An arginine on one strand of the target, a DUF4258 domain-containing protein from the PVC group, sat among three acidic side chains of an antibody Fv at the start of this design run. All structures and binding effects described here are model predictions, not experimental findings.

Target sequence: MRRETRSTPSKPINISGHARFEMRRRGIQQVEIERVVRSPEQVLPSRKGRDIYQSRIGARAGLLLRVIVKEAATAYHVVTAYKTSKIAKYWKPS

Starting Fv: VH: EVKLEESGGGLVQPGGSMKLSCAASGFSITDEGMDWVRQSPEKGLEWVAEIDAGFDGYATNYAESVKGRFTISRDDSRSVVYLQMNNLKPEDTGIYYCTGLGFAYWGQGTTLTVSS VL: DIVLTQSPASLAVSLGQRATISCRASESIKEDIRNFLNWFQQKAGQPPKFLIYAGSKRLSGVPARFSGSGSGTDFSLIIHPVEEDDTAVYFCQQYLRLPLTFGGGTKLEIK

Computed backbone of the complex, before any changes:
Amino acid sequence: MRRETRSTPSKPINISGHARFEMRRRGIQQVEIERVVRSPEQVLPSRKGRDIYQSRIGARAGLLLRVIVKEAATAYHVVTAYKTSKIAKYWKPS
Amino acid sequence: EVKLEESGGGLVQPGGSMKLSCAASGFSITDEGMDWVRQSPEKGLEWVAEIDAGFDGYATNYAESVKGRFTISRDDSRSVVYLQMNNLKPEDTGIYYCTGLGFAYWGQGTTLTVSS
Amino acid sequence: DIVLTQSPASLAVSLGQRATISCRASESIKEDIRNFLNWFQQKAGQPPKFLIYAGSKRLSGVPARFSGSGSGTDFSLIIHPVEEDDTAVYFCQQYLRLPLTFGGGTKLEIK
Repeated sequence: MRRETRSTPSKPINISGHARFEMRRRGIQQVEIERVVRSPEQVLPSRKGRDIYQSRIGARAGLLLRVIVKEAATAYHVVTAYKTSKIAKYWKPS
Repeated sequence: EVKLEESGGGLVQPGGSMKLSCAASGFSITDEGMDWVRQSPEKGLEWVAEIDAGFDGYATNYAESVKGRFTISRDDSRSVVYLQMNNLKPEDTGIYYCTGLGFAYWGQGTTLTVSS
Repeated sequence: DIVLTQSPASLAVSLGQRATISCRASESIKEDIRNFLNWFQQKAGQPPKFLIYAGSKRLSGVPARFSGSGSGTDFSLIIHPVEEDDTAVYFCQQYLRLPLTFGGGTKLEIK
């Protein structure tokens, strides 16, 4: 009997039109969004059923990418995202 | 250090007005929705008002008991949220907290007493 | 309005034991896969401190001895092992529908 070698497919990540506009304006690549959504260093609560998925990125981890996500059964819905060098303002100590 | 600090509370007669301020330091409120929550021995914790961030259209919502009397507003450039309270009633007495980041941050509170 | 009923109103637990605090909502506060329930700790003279969101997710920095469980209408906050620092009043909150509402609180004391 042949064993299945594939993992369960990952839940898709849907990026809204507003989020795509902000990504272009703010210099955020889709791969960066996907990495943070898939493996966030921290997740913080937000409003309206959303959470903030955030990770330090860039050289020497000098930037924080914050991604506002509404997780549904069928997809992660990216609402908006931004980068900031002001990590201490947003980073929660472990 | 992330801090929210409320101010402007005090003693006021029924029918009076008061404006509370909530100053944020250590973080920017620009992309955060903000809320006011009050606490009294009689009613416990009671949500009062919310205001959305600019990307959500600055929408506001109020508890029914304060609708038409209270107005929440924000000044993102100064990182301050306000609560204008008019036609105050004794049942508005309590400690007023400013809160942000989905209720993850709370200020220390400012006390409002509405009494003759 | 969605009413949250906490039980017990107070409990005393020996150091190192398990404390279980219940919160029941008057209607379901689950939408899709998400439970819209927060848990807070409030010590005397302090504002509430956030512990748990979405019914079971710990905020970064909250000790692992705090956990949340349940779904729909019935939720629990579990503290195990209980430490002296856990003496406080604990509140649940629903954030699915306006007005946002809180439970009446549960006072935890350490024997």

Heavy- and light-chain residues carry the prefixes H: and L:, numbered sequentially along each chain, and target residues carry none. The arginine, R47, formed salt bridges with H:D35, H:E50 and H:D52. The light chain lay over P45, the G49 loop and the stretch from E71 to A73. Each step was compared with the parent sequence, the best design up to that point.

The first step paired H:G26H with L:Y53M and was predicted to be tolerated, leaving the parent sequence in place. The framework tyrosine had packed on P45 and hydrogen-bonded to the V43 backbone. Methionine gave up that bond but lay against L44, P45 and D51, perhaps a fair exchange. H:26 only grazed K89 either way.

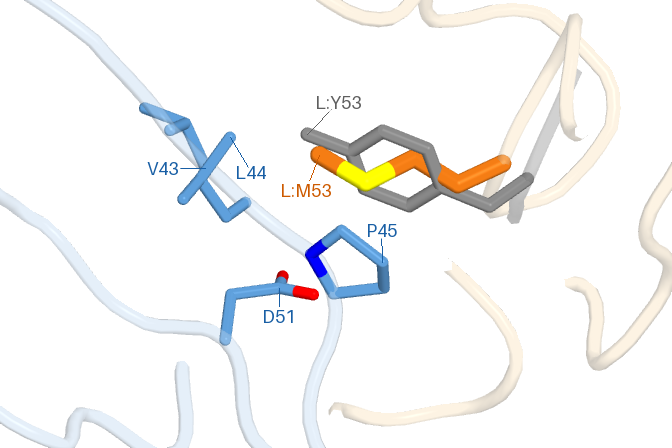
L:Y53M beside V43, L44, P45 and D51, with the old side chain gray, the new one orange and target residues blue. The close-ups each come from a single predicted structure, whose polar contacts are dashed; a bond that most other predictions lack is treated as absent in the text.

L:I33H with L:F36Y was predicted to be severely damaging and was dropped. In CDR-L1, the isoleucine had packed across E71, A72 and A73, whereas histidine found no lasting contact, and neighbouring L:D32 lost its hold on A73. The tyrosine still covered G49, so suspicion fell on the polar ring at L:33, though the mutations were not separated.

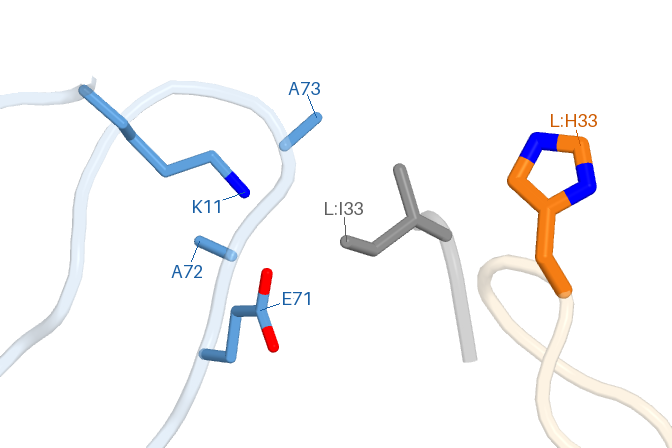
L:I33H near E71, A72 and A73.

Combining H:S28K, H:G33D and L:Y53K also proved very damaging in the prediction. The original residues had lain near Y90, near R47 and on P45, respectively. No reliable pose emerged for the variant, so none of the three new charges could be singled out, and all were discarded.

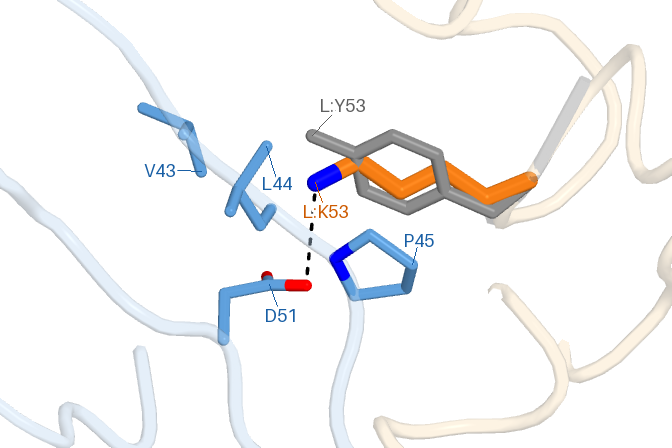
L:Y53K with V43, L44, P45 and D51.

For H:F27N plus L:I33D, the prediction was heavy damage, and the parent sequence stayed. The phenylalanine had only brushed K89, while the isoleucine had a packing role. A carboxylate beside E71 might be repelled, but the complex was too uncertain to show any new contacts.

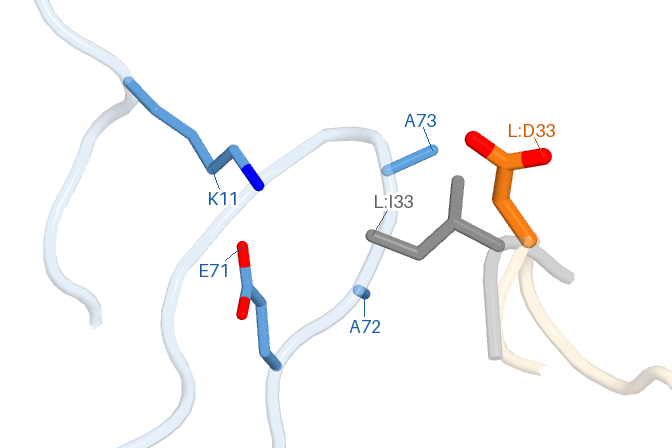
L:I33D near E71, A72 and A73.

On its own, H:S28I was predicted to be tolerated, with no real gain, and was not kept. Serine in CDR-H1 had scarcely reached the helix residue Y90. The isoleucine variant hydrogen-bonded to it through the binder's backbone, an interaction that needs no particular side chain.

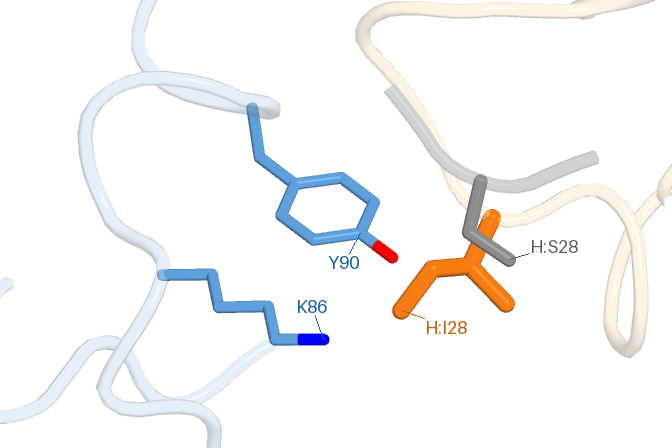
H:S28I beside K86 and Y90.

H:D31H was predicted to be advantageous and entered the parent sequence. Both residues packed on the strand residue Y82, so the contacts alone did not explain the gain. Plausibly an imidazole ring suited the aromatic neighbour better than a carboxylate, which is costly to shield from water.

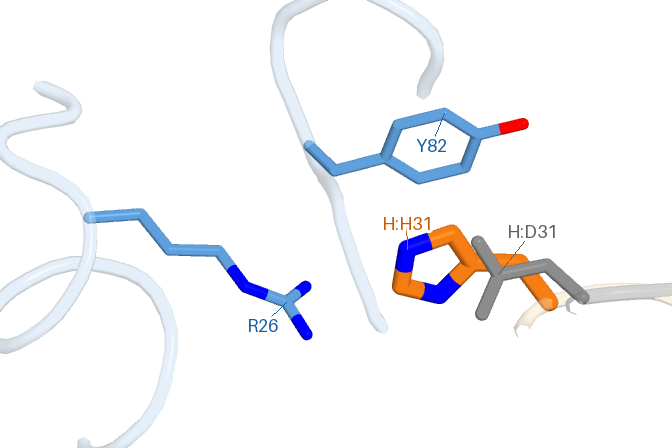
H:D31H with R26 and Y82.

The next step, H:G102A with L:L59F, was modelled as advantageous, and both mutations were carried forward. The CDR-H3 glycine had hovered over P45, S46 and R47, and alanine's methyl group now packed on the first two. In CDR-L2, phenylalanine took over leucine's contact with P45. H:F55 also reached I68, while H:F27 left Y90. Closer packing around the proline was a likely cause, with the credit shared.

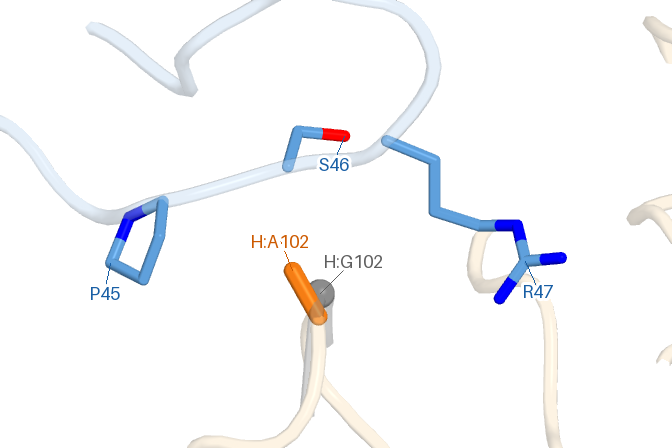
H:G102A over P45, S46 and R47.

H:E32I, L:K57R and L:F59L together were predicted to be strongly damaging, and none was retained. Isoleucine could not replace the glutamate's salt bridge to R66. The other positions looked well occupied, with arginine keeping the lysine's bridge to D51 and adding E71, and leucine touching K92 as well as P45. However, L:D32 stopped packing on A72 and A73, and H:Y105 lost a hydrogen bond to K92. Any of these losses may have mattered.

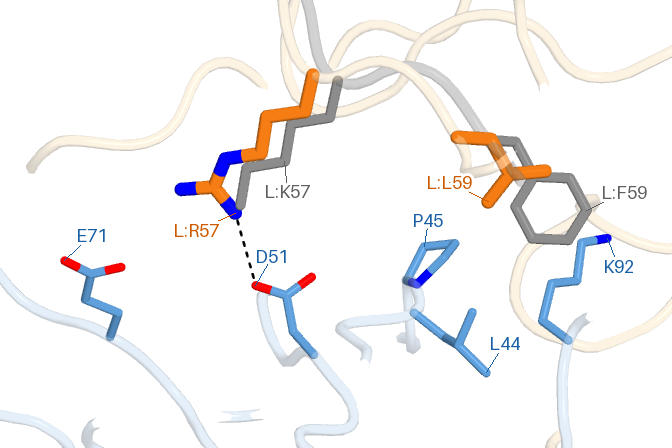
L:F59L and L:K57R among L44, P45, D51, E71 and K92.

The single mutation L:D32V was enough for a large predicted loss, so it was rejected as damaging. Aspartate had packed on A72 and A73 and hydrogen-bonded to the A73 backbone, while valine hardly reached A73. Although similar in size, valine has no polar side-chain group, which suggested that the hydrogen bond anchored this loop.

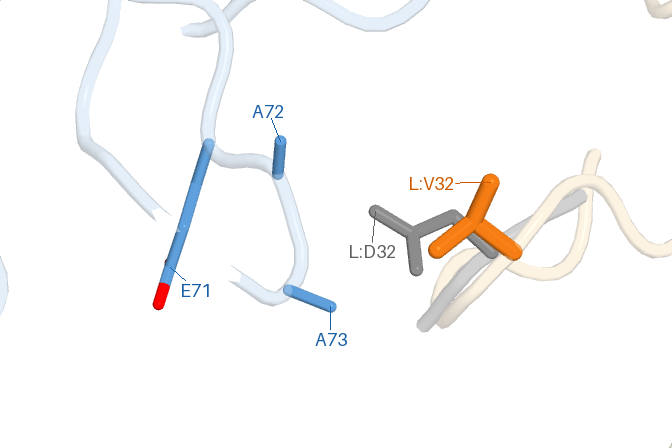
L:D32V beside E71, A72 and A73.

L:I33Y with L:F36L left the parent sequence unchanged, having been predicted to be highly damaging. Tyrosine merely skimmed K11 and A73 in place of isoleucine's close fit from E71 to A73, perhaps because the ring was too large. Leucine stayed on G49, but L:R34 no longer packed there. A new salt bridge from L:E31 to K70 did not make up the difference.

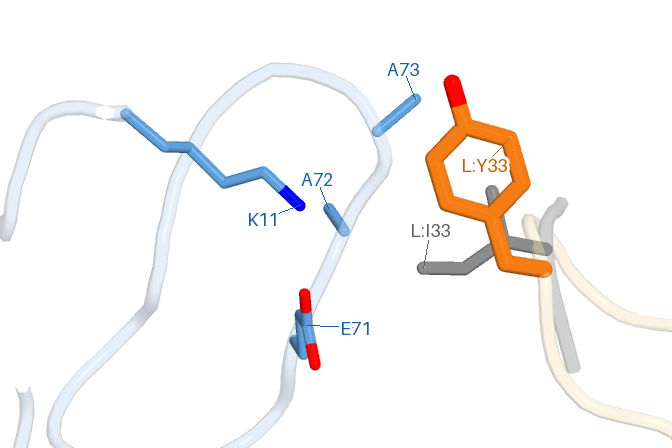
L:I33Y near K11, E71, A72 and A73.

A step combining H:I51V, L:F59W and L:Y95T was predicted to be advantageous and became the parent sequence. Where phenylalanine had touched only P45, the larger indole spanned L44, P45, K92 and P93, joining the strand to the target's C-terminal loop. H:S28 gained a hydrogen bond to Y90, and H:Y105 lost its bond to K92. Neither H:V51 nor L:T95 held a steady contact, nor had their predecessors, making tryptophan the likeliest contributor, though it was not tested alone.

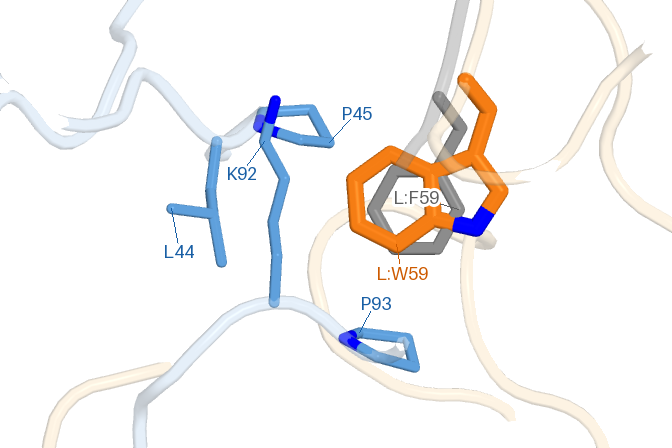
L:F59W against L44, P45, K92 and P93.

Severe damage was predicted for H:S28Y, L:I33Q and L:R34F, which were set aside. Tyrosine traded serine's hydrogen bond to Y90 for broader packing on K86, K89 and Y90. In CDR-L1, glutamine kept only the A73 contact, and phenylalanine stayed on G49 but could not form arginine's salt bridge to D51. L:D32 lost its bond to A73 as well, so a loosened light-chain loop probably outweighed the extra packing.

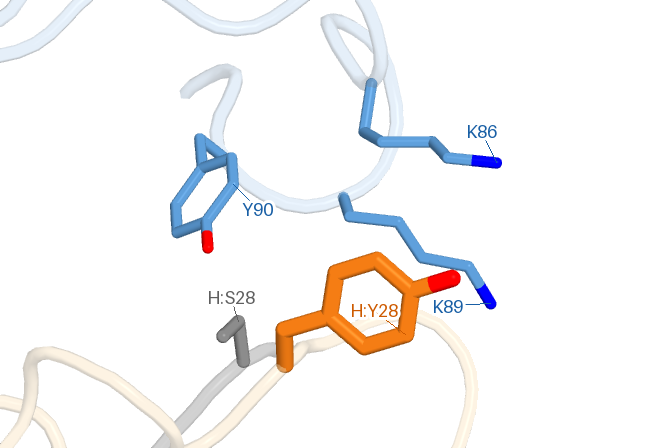
H:S28Y beside K86, K89 and Y90.

H:F55Y was tolerated according to the prediction, and the parent sequence kept its phenylalanine. Either ring in CDR-H2 packed on the strand residues I68, V79 and T80. The added hydroxyl gained no partner, suggesting that the ring did the work.

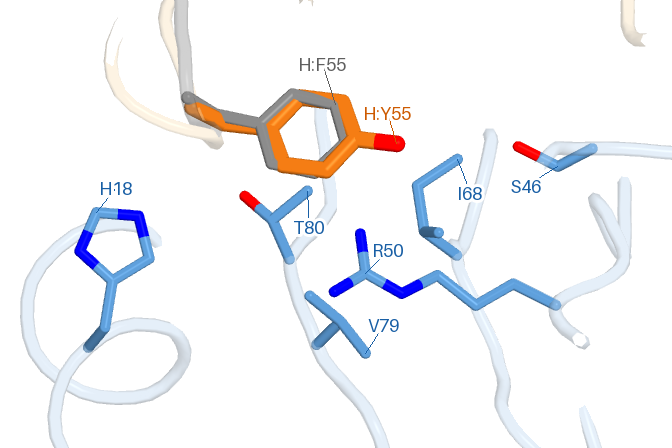
H:F55Y against I68, V79 and T80.

H:G33R, H:D35V and L:S60T were jointly predicted to be damaging, to a plain rather than drastic degree, and were not adopted. Glycine had hydrogen-bonded to R47 through its backbone, whereas arginine pressed a like charge against it. Valine removed the H:D35 salt bridge, and the bridges from H:E50 to R47 and H:D52 to K48 went too. Threonine still packed on K92 but lacked serine's bond to the P93 backbone. Disruption of the acidic cluster seemed the main cost.

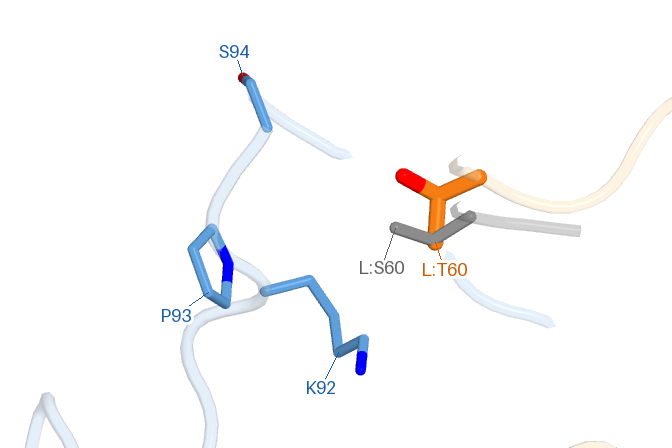
L:S60T beside K92, P93 and S94.

H:E32Y, H:E50D and H:D56Q came out as very damaging in the prediction and were dropped. The glutamate at H:32 by then only grazed I52, while tyrosine packed on I52, R66 and Y90 and hydrogen-bonded to R66. The shorter acid at H:50 still bridged to R47. Glutamine at H:56, however, lost the salt bridge to R50, and L:W59 slipped off L44. Removing two negative charges opposite such a basic surface may have cost more than the packing returned.

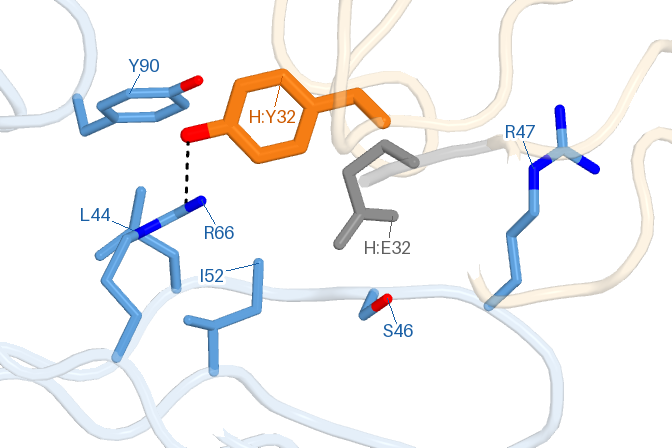
H:E32Y among I52, R66 and Y90.

The best design carried H:D31H, H:I51V, H:G102A, L:L59W and L:Y95T. It was predicted to be far better than the starting Fv, with a confidently modelled interface.

Final Fv: VH: EVKLEESGGGLVQPGGSMKLSCAASGFSITHEGMDWVRQSPEKGLEWVAEVDAGFDGYATNYAESVKGRFTISRDDSRSVVYLQMNNLKPEDTGIYYCTGLAFAYWGQGTTLTVSS VL: DIVLTQSPASLAVSLGQRATISCRASESIKEDIRNFLNWFQQKAGQPPKFLIYAGSKRWSGVPARFSGSGSGTDFSLIIHPVEEDDTAVYFCQQTLRLPLTFGGGTKLEIK

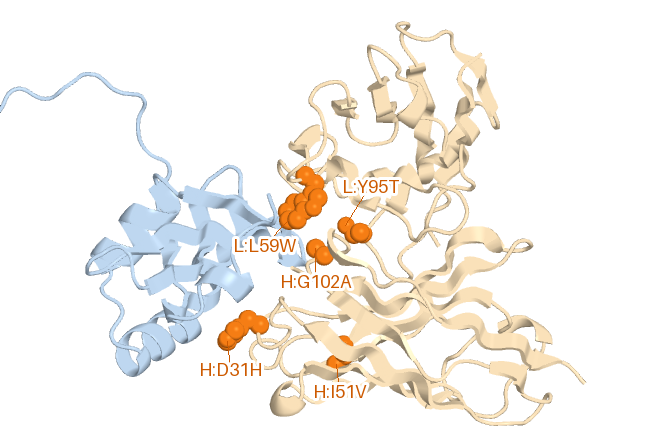
The whole final complex, with the target pale blue, the binder pale orange and side chains that differ from the start as orange spheres.

The predictions favor a binder that meets R47, K48 and R50 with acids at H:35, H:50, H:52 and H:56, leaves glycine at H:33, and answers D51 with basic residues at L:34 and L:57. Around P45 they favor close packing, with a large aromatic at L:59 and alanine at H:102, although these arrived in combined steps. Histidine suited H:31 against Y82, and either phenylalanine or tyrosine served at H:55.

At the E71 to A73 edge, the favored pair is a hydrogen-bonding aspartate at L:32 and isoleucine at L:33. Every variant that replaced either was predicted to be much worse, though only L:D32V was tested alone. The changes to avoid are polar or bulky replacements at L:33, positive charge beside R47, and giving up salt bridges or backbone hydrogen bonds for extra packing.